Engineer: A lone cysteine sits in a loop at the binding site of our target, the Veg protein from the Terrabacteria group.

The target sequence is MLVIPAKDHYNTESIKNALKPHLGKIVKIKYNLGRNKFETYEAKIIKMYNCVFLIELTENKNIKSFSYADIITKTIKIYE

The starting design, a 68-residue helical minibinder, is SIIEAFVILIEIVMEKIKNQKLKEKTLRRINRTLNYVSDNDDKLSSAEKIFLLMKSIKMVMKALEEDQ

Predicted complex (target, then binder):
């Protein structure tokens, strides 16, 4: 279910390699709001750059930018 | 989109920064700004959007200067 397996959460290159096959695909993103609260988005991964990637929310077409470091810190998790 | 254009510029400068902790700190600040612009696209004037996006460029340029 996780797009990036736990073994790949330690560095940017491993995360990029795990995420790359999902480029152009719709994924579920779980955002950690703190205090055991989470927000979930359904979004398409539309672009991957060296440090950041862009998603497009399916609901409203808003574009959000996240870094691969956000996956390392567990600020976000990505599920298929 | 205008967000994508600024992300491309930010990435070019970010590639020159070698300190990884500084890079990560700077990216968090930049992403907060970019996401604010995107989330408020219908509320912000073009001038306000450009002002905020230029602040993101200033953030990455300052980080590069600190990295020197």
């Amino acid at each position: 279910m996780l797009v990036i397996p736990a073994k790949d959460h330690y560095n940017t290159e491993s995360i990029k390699n795990a995420l790359k096959p999902h480029l152009g695909k719709i994924v579920k993103i779980k955002y950690n709001l703190g205090r055991n609260k989470f927000e979930t988005y359904e979004a398409k991964i539309i672009k991957m750059y060296n440090c950041v990637f862009l998603i497009e929310l399916t609901e409203n077409k808003n574009i959000k930018s996240f870094s691969y470091a956000d996956i390392i810190t567990k600020t976000i998790k990505i599920y298929e | 989109s205008i967000i994508e254009a600024f992300v491309i510029l930010i990435e070019i400068v970010m590639e020159k920064i070698k300190n990884q902790k500084l890079k990560e700190k700077t990216l968090r600040r930049i992403n907060r700004t970019l996401n604010y612009v995107s989330d408020n696209d219908d509320k912000l004037s073009s001038a306000e959007k450009i002002f905020l996006l230029m602040k993101s460029i200033k953030m990455v340029m300052k980080a590069l200067e600190e990295d020197q």

Analyst: That cysteine is the target's C51, and the site runs from its loop onto neighboring strands. All structures and outcomes here are computed, so any statement about binding is a prediction rather than a measurement.

Engineer: The first round puts E4W, E11Y and L27Y into the binder. How does it fare?

Analyst: It comes out far behind the start in the prediction. Originally, E4 forms a salt bridge with target K47, E11 hydrogen-bonds to the backbone of target N50, C51 and V52, and L27 rests against target C51 and S67. The variant cannot be placed reliably. The aromatic rings may crowd the interface, but none can be blamed individually.

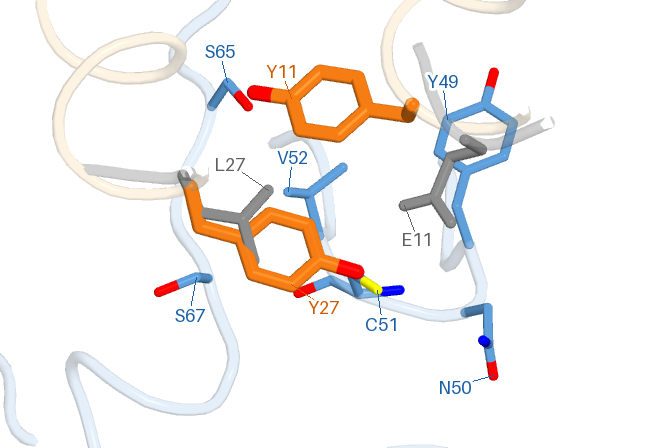
E11Y and L27Y overlaid on the earlier pose, with old side chains gray, new ones orange, and target Y49, N50, C51, V52, S65 and S67 blue. Only one of the repeated predictions is pictured each time, with dashes for its possible hydrogen bonds; the text follows the consensus of the predictions, so the two can differ.

Engineer: What about E15G, in helix 1?

Analyst: The prediction is essentially level. E15 only grazes target N50, and glycine makes no lasting contact, so there seems little to lose. A backbone hydrogen bond appears between binder S38 and target N62, but the start remains the best design so far.

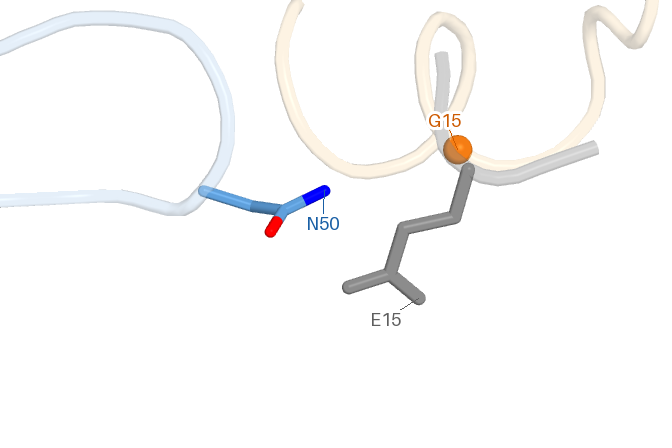
E15G beside target N50.

Engineer: And E24M with N35Y, both in helix 2?

Analyst: That pair underperforms badly in silico. E24 normally lies against target A69, while N35 leans on target K64 and hydrogen-bonds to the backbone of S65. No dependable pose emerges afterward. Tyrosine may be too large to replace a small amide against the strand, though the methionine could also contribute.

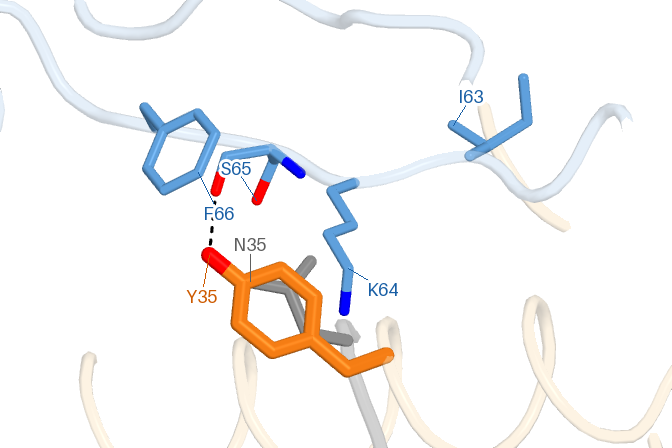
N35Y with target I63, K64, S65 and F66.

Engineer: What does E4A do by itself?

Analyst: It comes out behind in the prediction. The helix 1 glutamate pairs with target K47 and lies against L54, whereas alanine only brushes target Y49 and L54. The cost could reflect lost charge, lost reach or both.

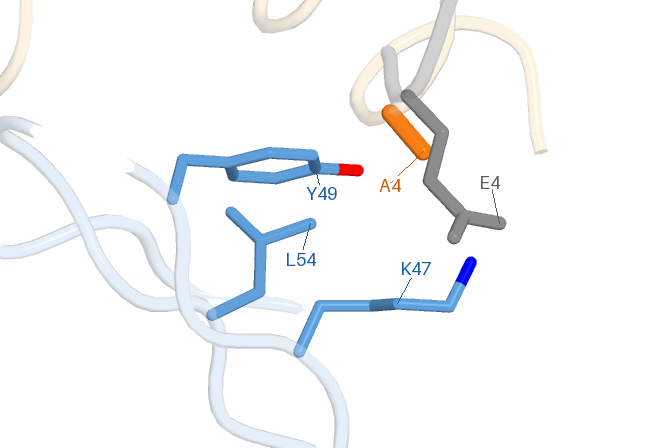
E4A with target K47, Y49 and L54.

Engineer: How do E15S, Q20P and K25R fare together?

Analyst: They roughly tie with the start and are not kept. Serine gives up the faint touch on target N50, and binder positions 20 and 25, in helix 2, have no stable target contact before or after. That probably explains the tolerance.

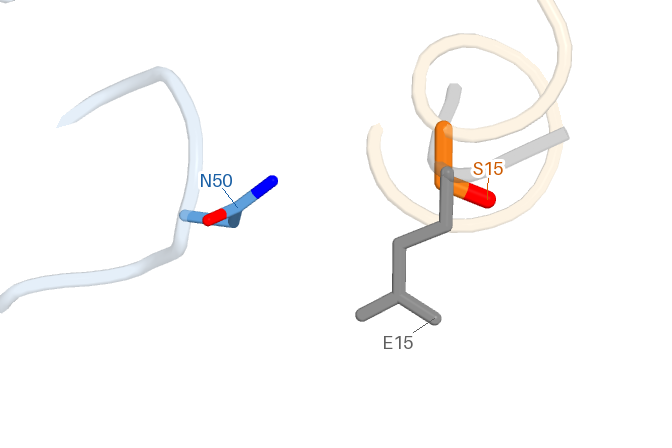
E15S next to target N50.

Engineer: What happens with N35E alone?

Analyst: In silico it underperforms by a wide margin. Asparagine hydrogen-bonds to the backbone of target S65, and with glutamate the binder has no trustworthy placement. An amide can donate a hydrogen bond, while the longer, charged glutamate ordinarily cannot. That may matter more than any attraction to nearby target K64.

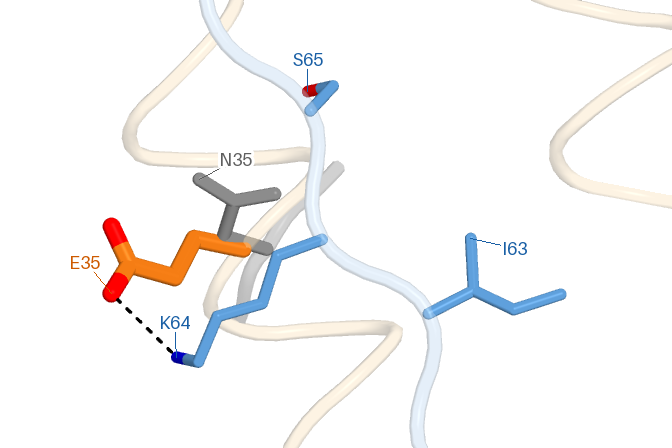
N35E alongside target I63, K64 and S65.

Engineer: The next round combines S1I and L34N.

Analyst: It comes out behind in the prediction. The binder's first residue still skims target I63, and position 34 in helix 2 still skims target S65. Binder V7 even gains packing against target V52 and L54, as does binder K23 against target C51. The contacts don't explain the decline.

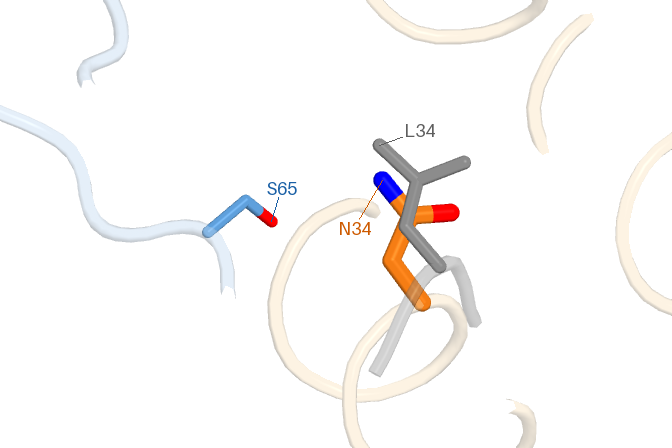
L34N near target S65.

Engineer: How about V7Y, in helix 1?

Analyst: The prediction puts it far behind. Valine fits against target Y49, but the tyrosine variant finds no convincing arrangement on the target. My inference is that the gap between helix and target is too narrow for the ring.

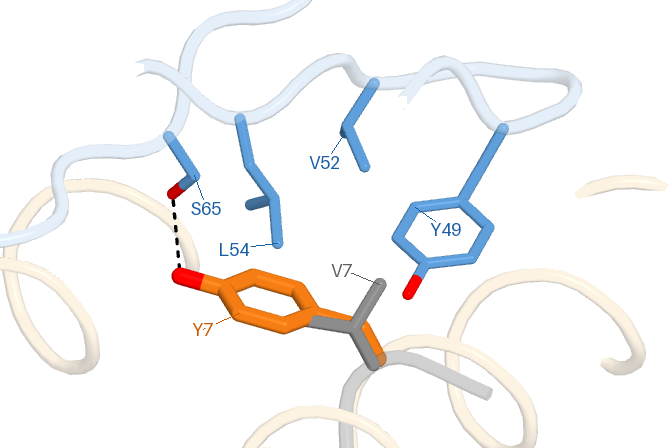
V7Y with target Y49, V52, L54 and S65.

Engineer: And E4W paired with L34M?

Analyst: It underperforms heavily in silico, so the start still stands. E4's contacts with target K47 and L54, and L34's light touch on target S65, give way to an uncertain pose. Both variants containing E4W fare poorly, which casts suspicion on tryptophan without isolating it.

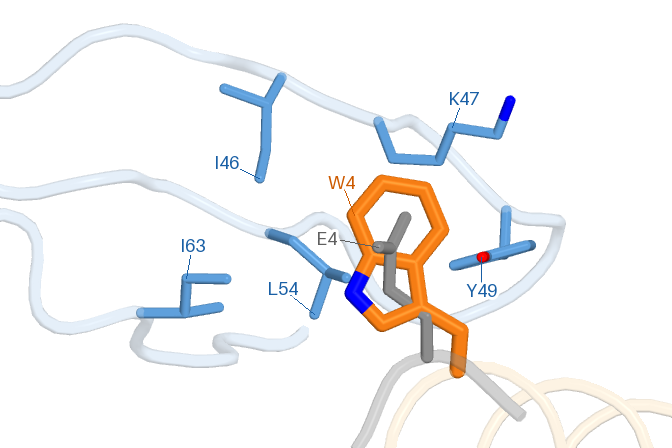
E4W with target I46, K47, Y49, L54 and I63.

Engineer: What comes of E11D with E15D?

Analyst: That comes out far ahead in the prediction and becomes the best design so far. Both helix 1 side chains keep their charge and shorten by one carbon. D11 retains the hydrogen bonds to the backbone of target N50, C51 and V52. D15 hydrogen-bonds to target N50 and nestles against N50 and C51, where E15 hardly engaged.

Binder V7 also picks up target L54, while binder L27 loses target C51. Shorter, less flexible acids plausibly fit this loop more snugly, though the credit cannot be divided between them.

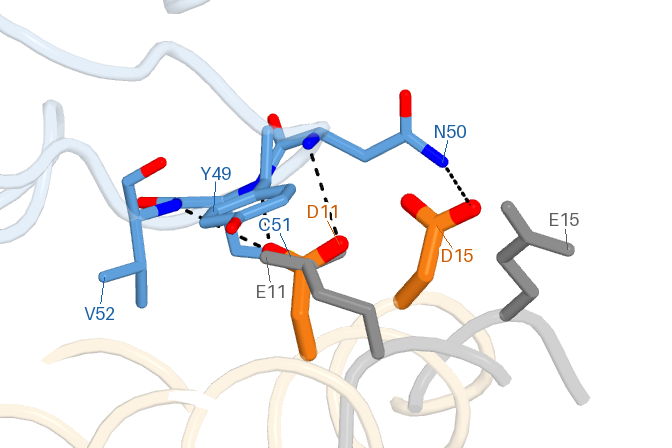
E11D and E15D with target Y49, N50, C51 and V52.

Engineer: With those carried forward, what does E4D do?

Analyst: It underperforms in silico and is dropped. In this design, E4 hydrogen-bonds to target Y49 and lies against L54. Aspartate trades both for a salt bridge with target K47, and binder L27 regains target C51. Taken with E4A, this suggests that reach matters here and charge alone is insufficient.

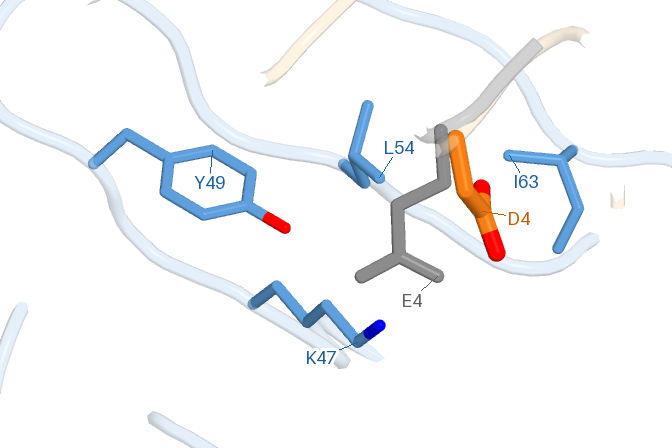
E4D among target K47, Y49, L54 and I63.

Engineer: Suppose E4D comes with E24K and N31Y.

Analyst: Then the design falls far behind in the prediction. Beforehand, N31 in helix 2 hydrogen-bonds to target S65 and sits against S65 and F66, E24 meets target A69, and E4 meets target Y49 and L54. Afterward the pose is unreliable. Tyrosine may collide with the strand, but E4D already carries a cost and E24K reverses a charge.

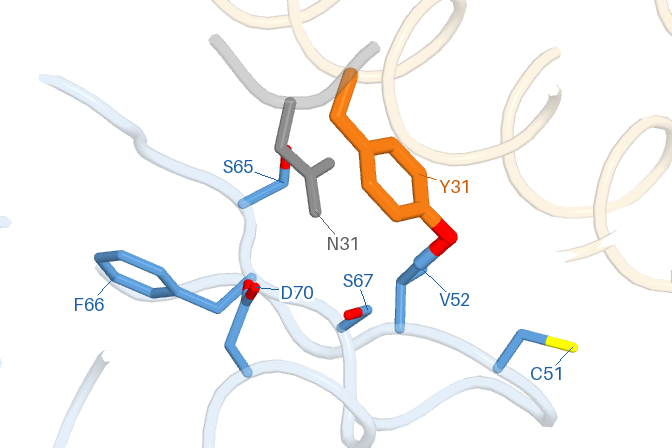
N31Y with target C51, V52, S65, F66, S67 and D70.

Engineer: What is the result for I30A, in helix 2?

Analyst: It outperforms the best design so far in silico and is kept. Neither isoleucine nor alanine holds a contact with the target. Elsewhere, packing against target C51 passes from binder D11 to binder L27. The smaller side chain might let the helices settle differently, but the contacts offer no direct explanation.

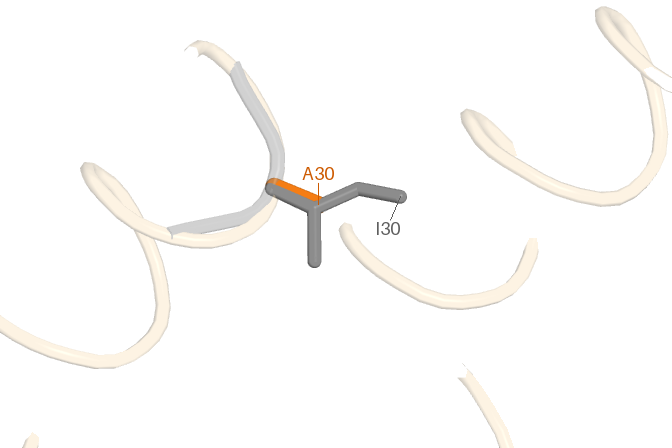
I30A, with no target residue close enough to draw.

Engineer: And I3V, near the beginning of helix 1?

Analyst: The prediction hardly moves, so I3 stays. Neither side chain engages the target consistently, and removing one carbon is a mild change. Binder D11 adds packing against target V52 without evident benefit.

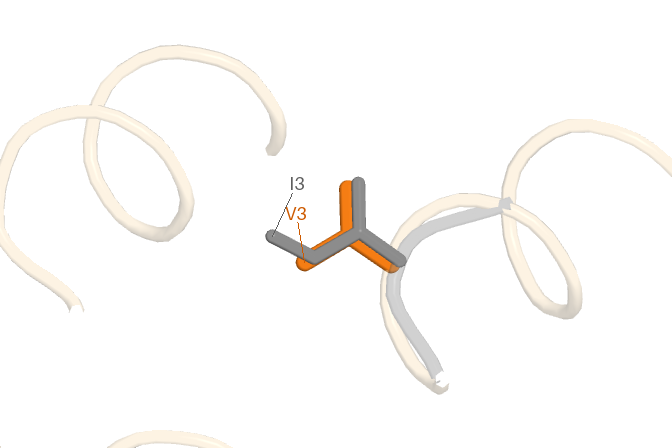
I3V, with no target residue near enough to appear.

Engineer: How does the round with E4H and D11Q go?

Analyst: It underperforms severely in silico. H4 lies against target L54 and I63 but lacks the salt bridge to K47 and hydrogen bond to Y49 that E4 makes in this design. Q11 still touches the target loop, yet keeps only the backbone hydrogen bond to C51, losing those to N50 and V52. Binder D15 also slips off target C51. A longer, neutral amide probably matches the loop poorly, although histidine may share the blame.

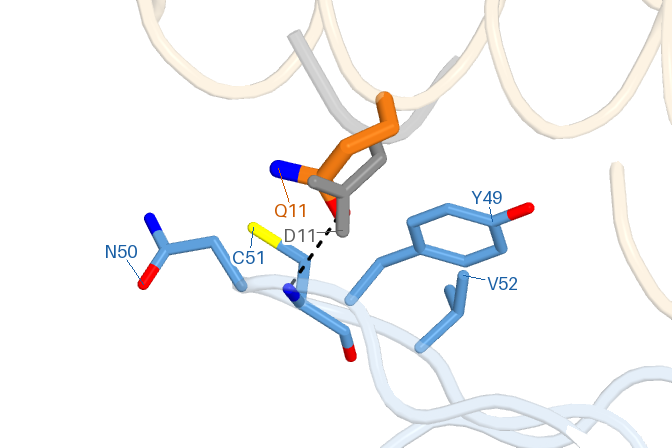
D11Q against target Y49, N50, C51 and V52.

Engineer: What about D11S on its own?

Analyst: It lands far behind in the prediction. Serine only brushes target Y49 through V52, and aspartate's hydrogen bonds to that backbone disappear. Binder D15, E24 and N31 also lose packing against target C51, T73 and F66, respectively, and new contacts from binder L27 and S38 do not compensate. This suggests that the carboxylate anchors the wider interface, likely by accepting hydrogen bonds from backbone NH groups.

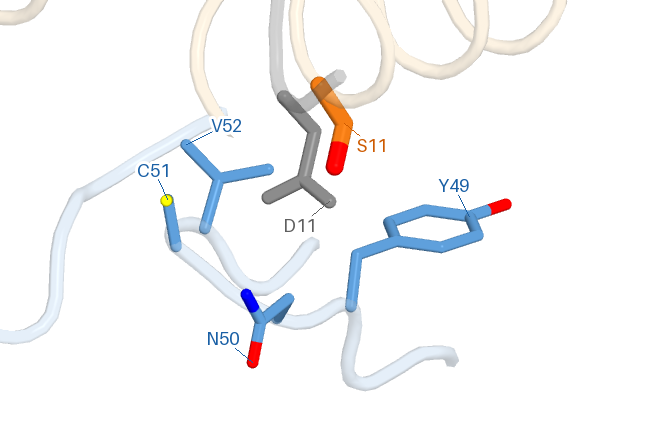
D11S with target Y49, N50, C51 and V52.

Engineer: Does L52Y, in the binder's helix 3, change anything?

Analyst: It performs about equally in silico and is not adopted. Neither leucine nor tyrosine has a persistent target contact, so the ring is presumably tolerated because it lies outside the interface.

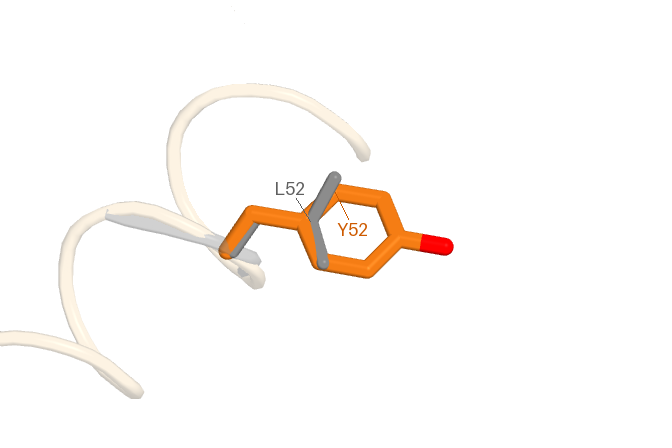
Binder L52Y, with no target residue within drawing range.

Engineer: And D11W, L27H and D39Y together?

Analyst: They come out far behind in the prediction. The mutations replace D11, which grips the target loop's backbone, L27, which rests on target C51 and S67, and D39, which forms a salt bridge with target K64. No credible pose remains. Given D11S, losing the aspartate could be enough, but the individual effects are unresolved.

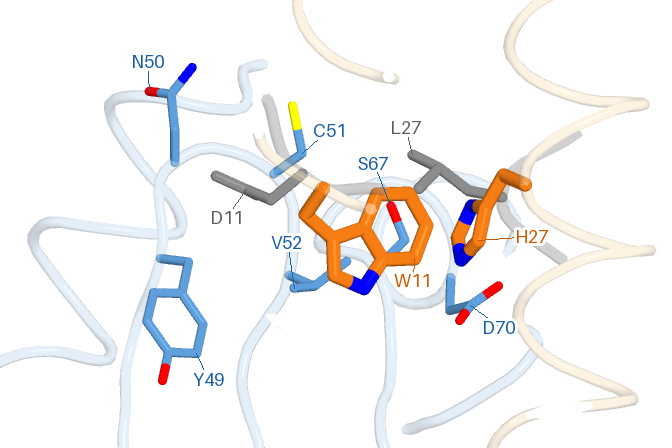
D11W and L27H with target Y49, N50, C51, V52, S67 and D70.

Engineer: What do V7A, E24A and R28H give?

Analyst: This combination outperforms the best design so far in silico, and all three are kept. V7 lay against target Y49 and L54, whereas A7 just skims V52, L54 and S65. E24 rested on target A69 and T73, whereas A24 only grazes A69. Position 28 stays peripheral, with faint contacts shifting from target D70, T73 and T75 to target Y31, D70 and T75.

Binder D11 gains packing against target V52, while binder E4 loses its salt bridge to target K47. Smaller side chains may help the helices seat, but the contacts don't clearly explain the gain, and no mutation is isolated.

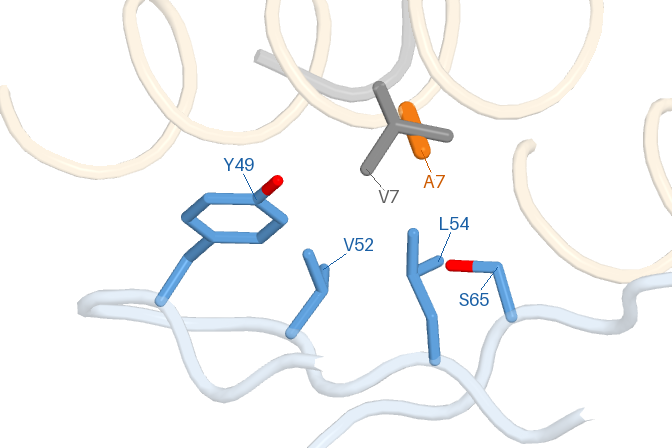
V7A with target Y49, V52, L54 and S65.

Engineer: Which design is best overall?

Analyst: That one, carrying V7A, E11D, E15D, E24A, R28H and I30A. It comes out far ahead of the start in the prediction, with a confidently modeled interface.

Its sequence is SIIEAFAILIDIVMDKIKNQKLKAKTLHRANRTLNYVSDNDDKLSSAEKIFLLMKSIKMVMKALEEDQ

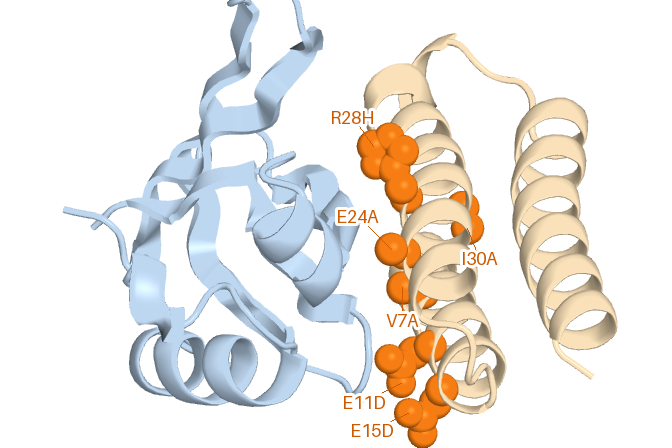
The whole final complex, with the target pale blue, the binder pale orange and side chains that differ from the start as orange spheres.

Engineer: So what does this target want from a binder?

Analyst: At the cysteine loop, the predictions favor a pair of short acids on helix 1: D11 for the backbone of target N50, C51 and V52, and D15 for target N50 and C51. Glutamate is preferred over alanine or aspartate at binder position 4, apparently for its reach to target L54. Binder I3 and I8 add hydrophobic contact with target I63 and Y49, respectively.

Along the target's strand, they favor small polar side chains on helix 2: N31 and N35 hydrogen-bonding to target S65, and S38 to target N62 and I63. On either side, binder L27 covers target C51 and S67, and binder D39 pairs with target K64. Alanine is favored at binder position 30, as are A7, A24 and H28 as a set.

The predictions argue against serine at binder position 11, glutamate at 35 and tyrosine at 7. Every variant with a new tyrosine or tryptophan at an interface position also falls far behind, though mostly alongside other mutations. Predicted binding is best with compact side chains that hydrogen-bond to the target's loop and strand.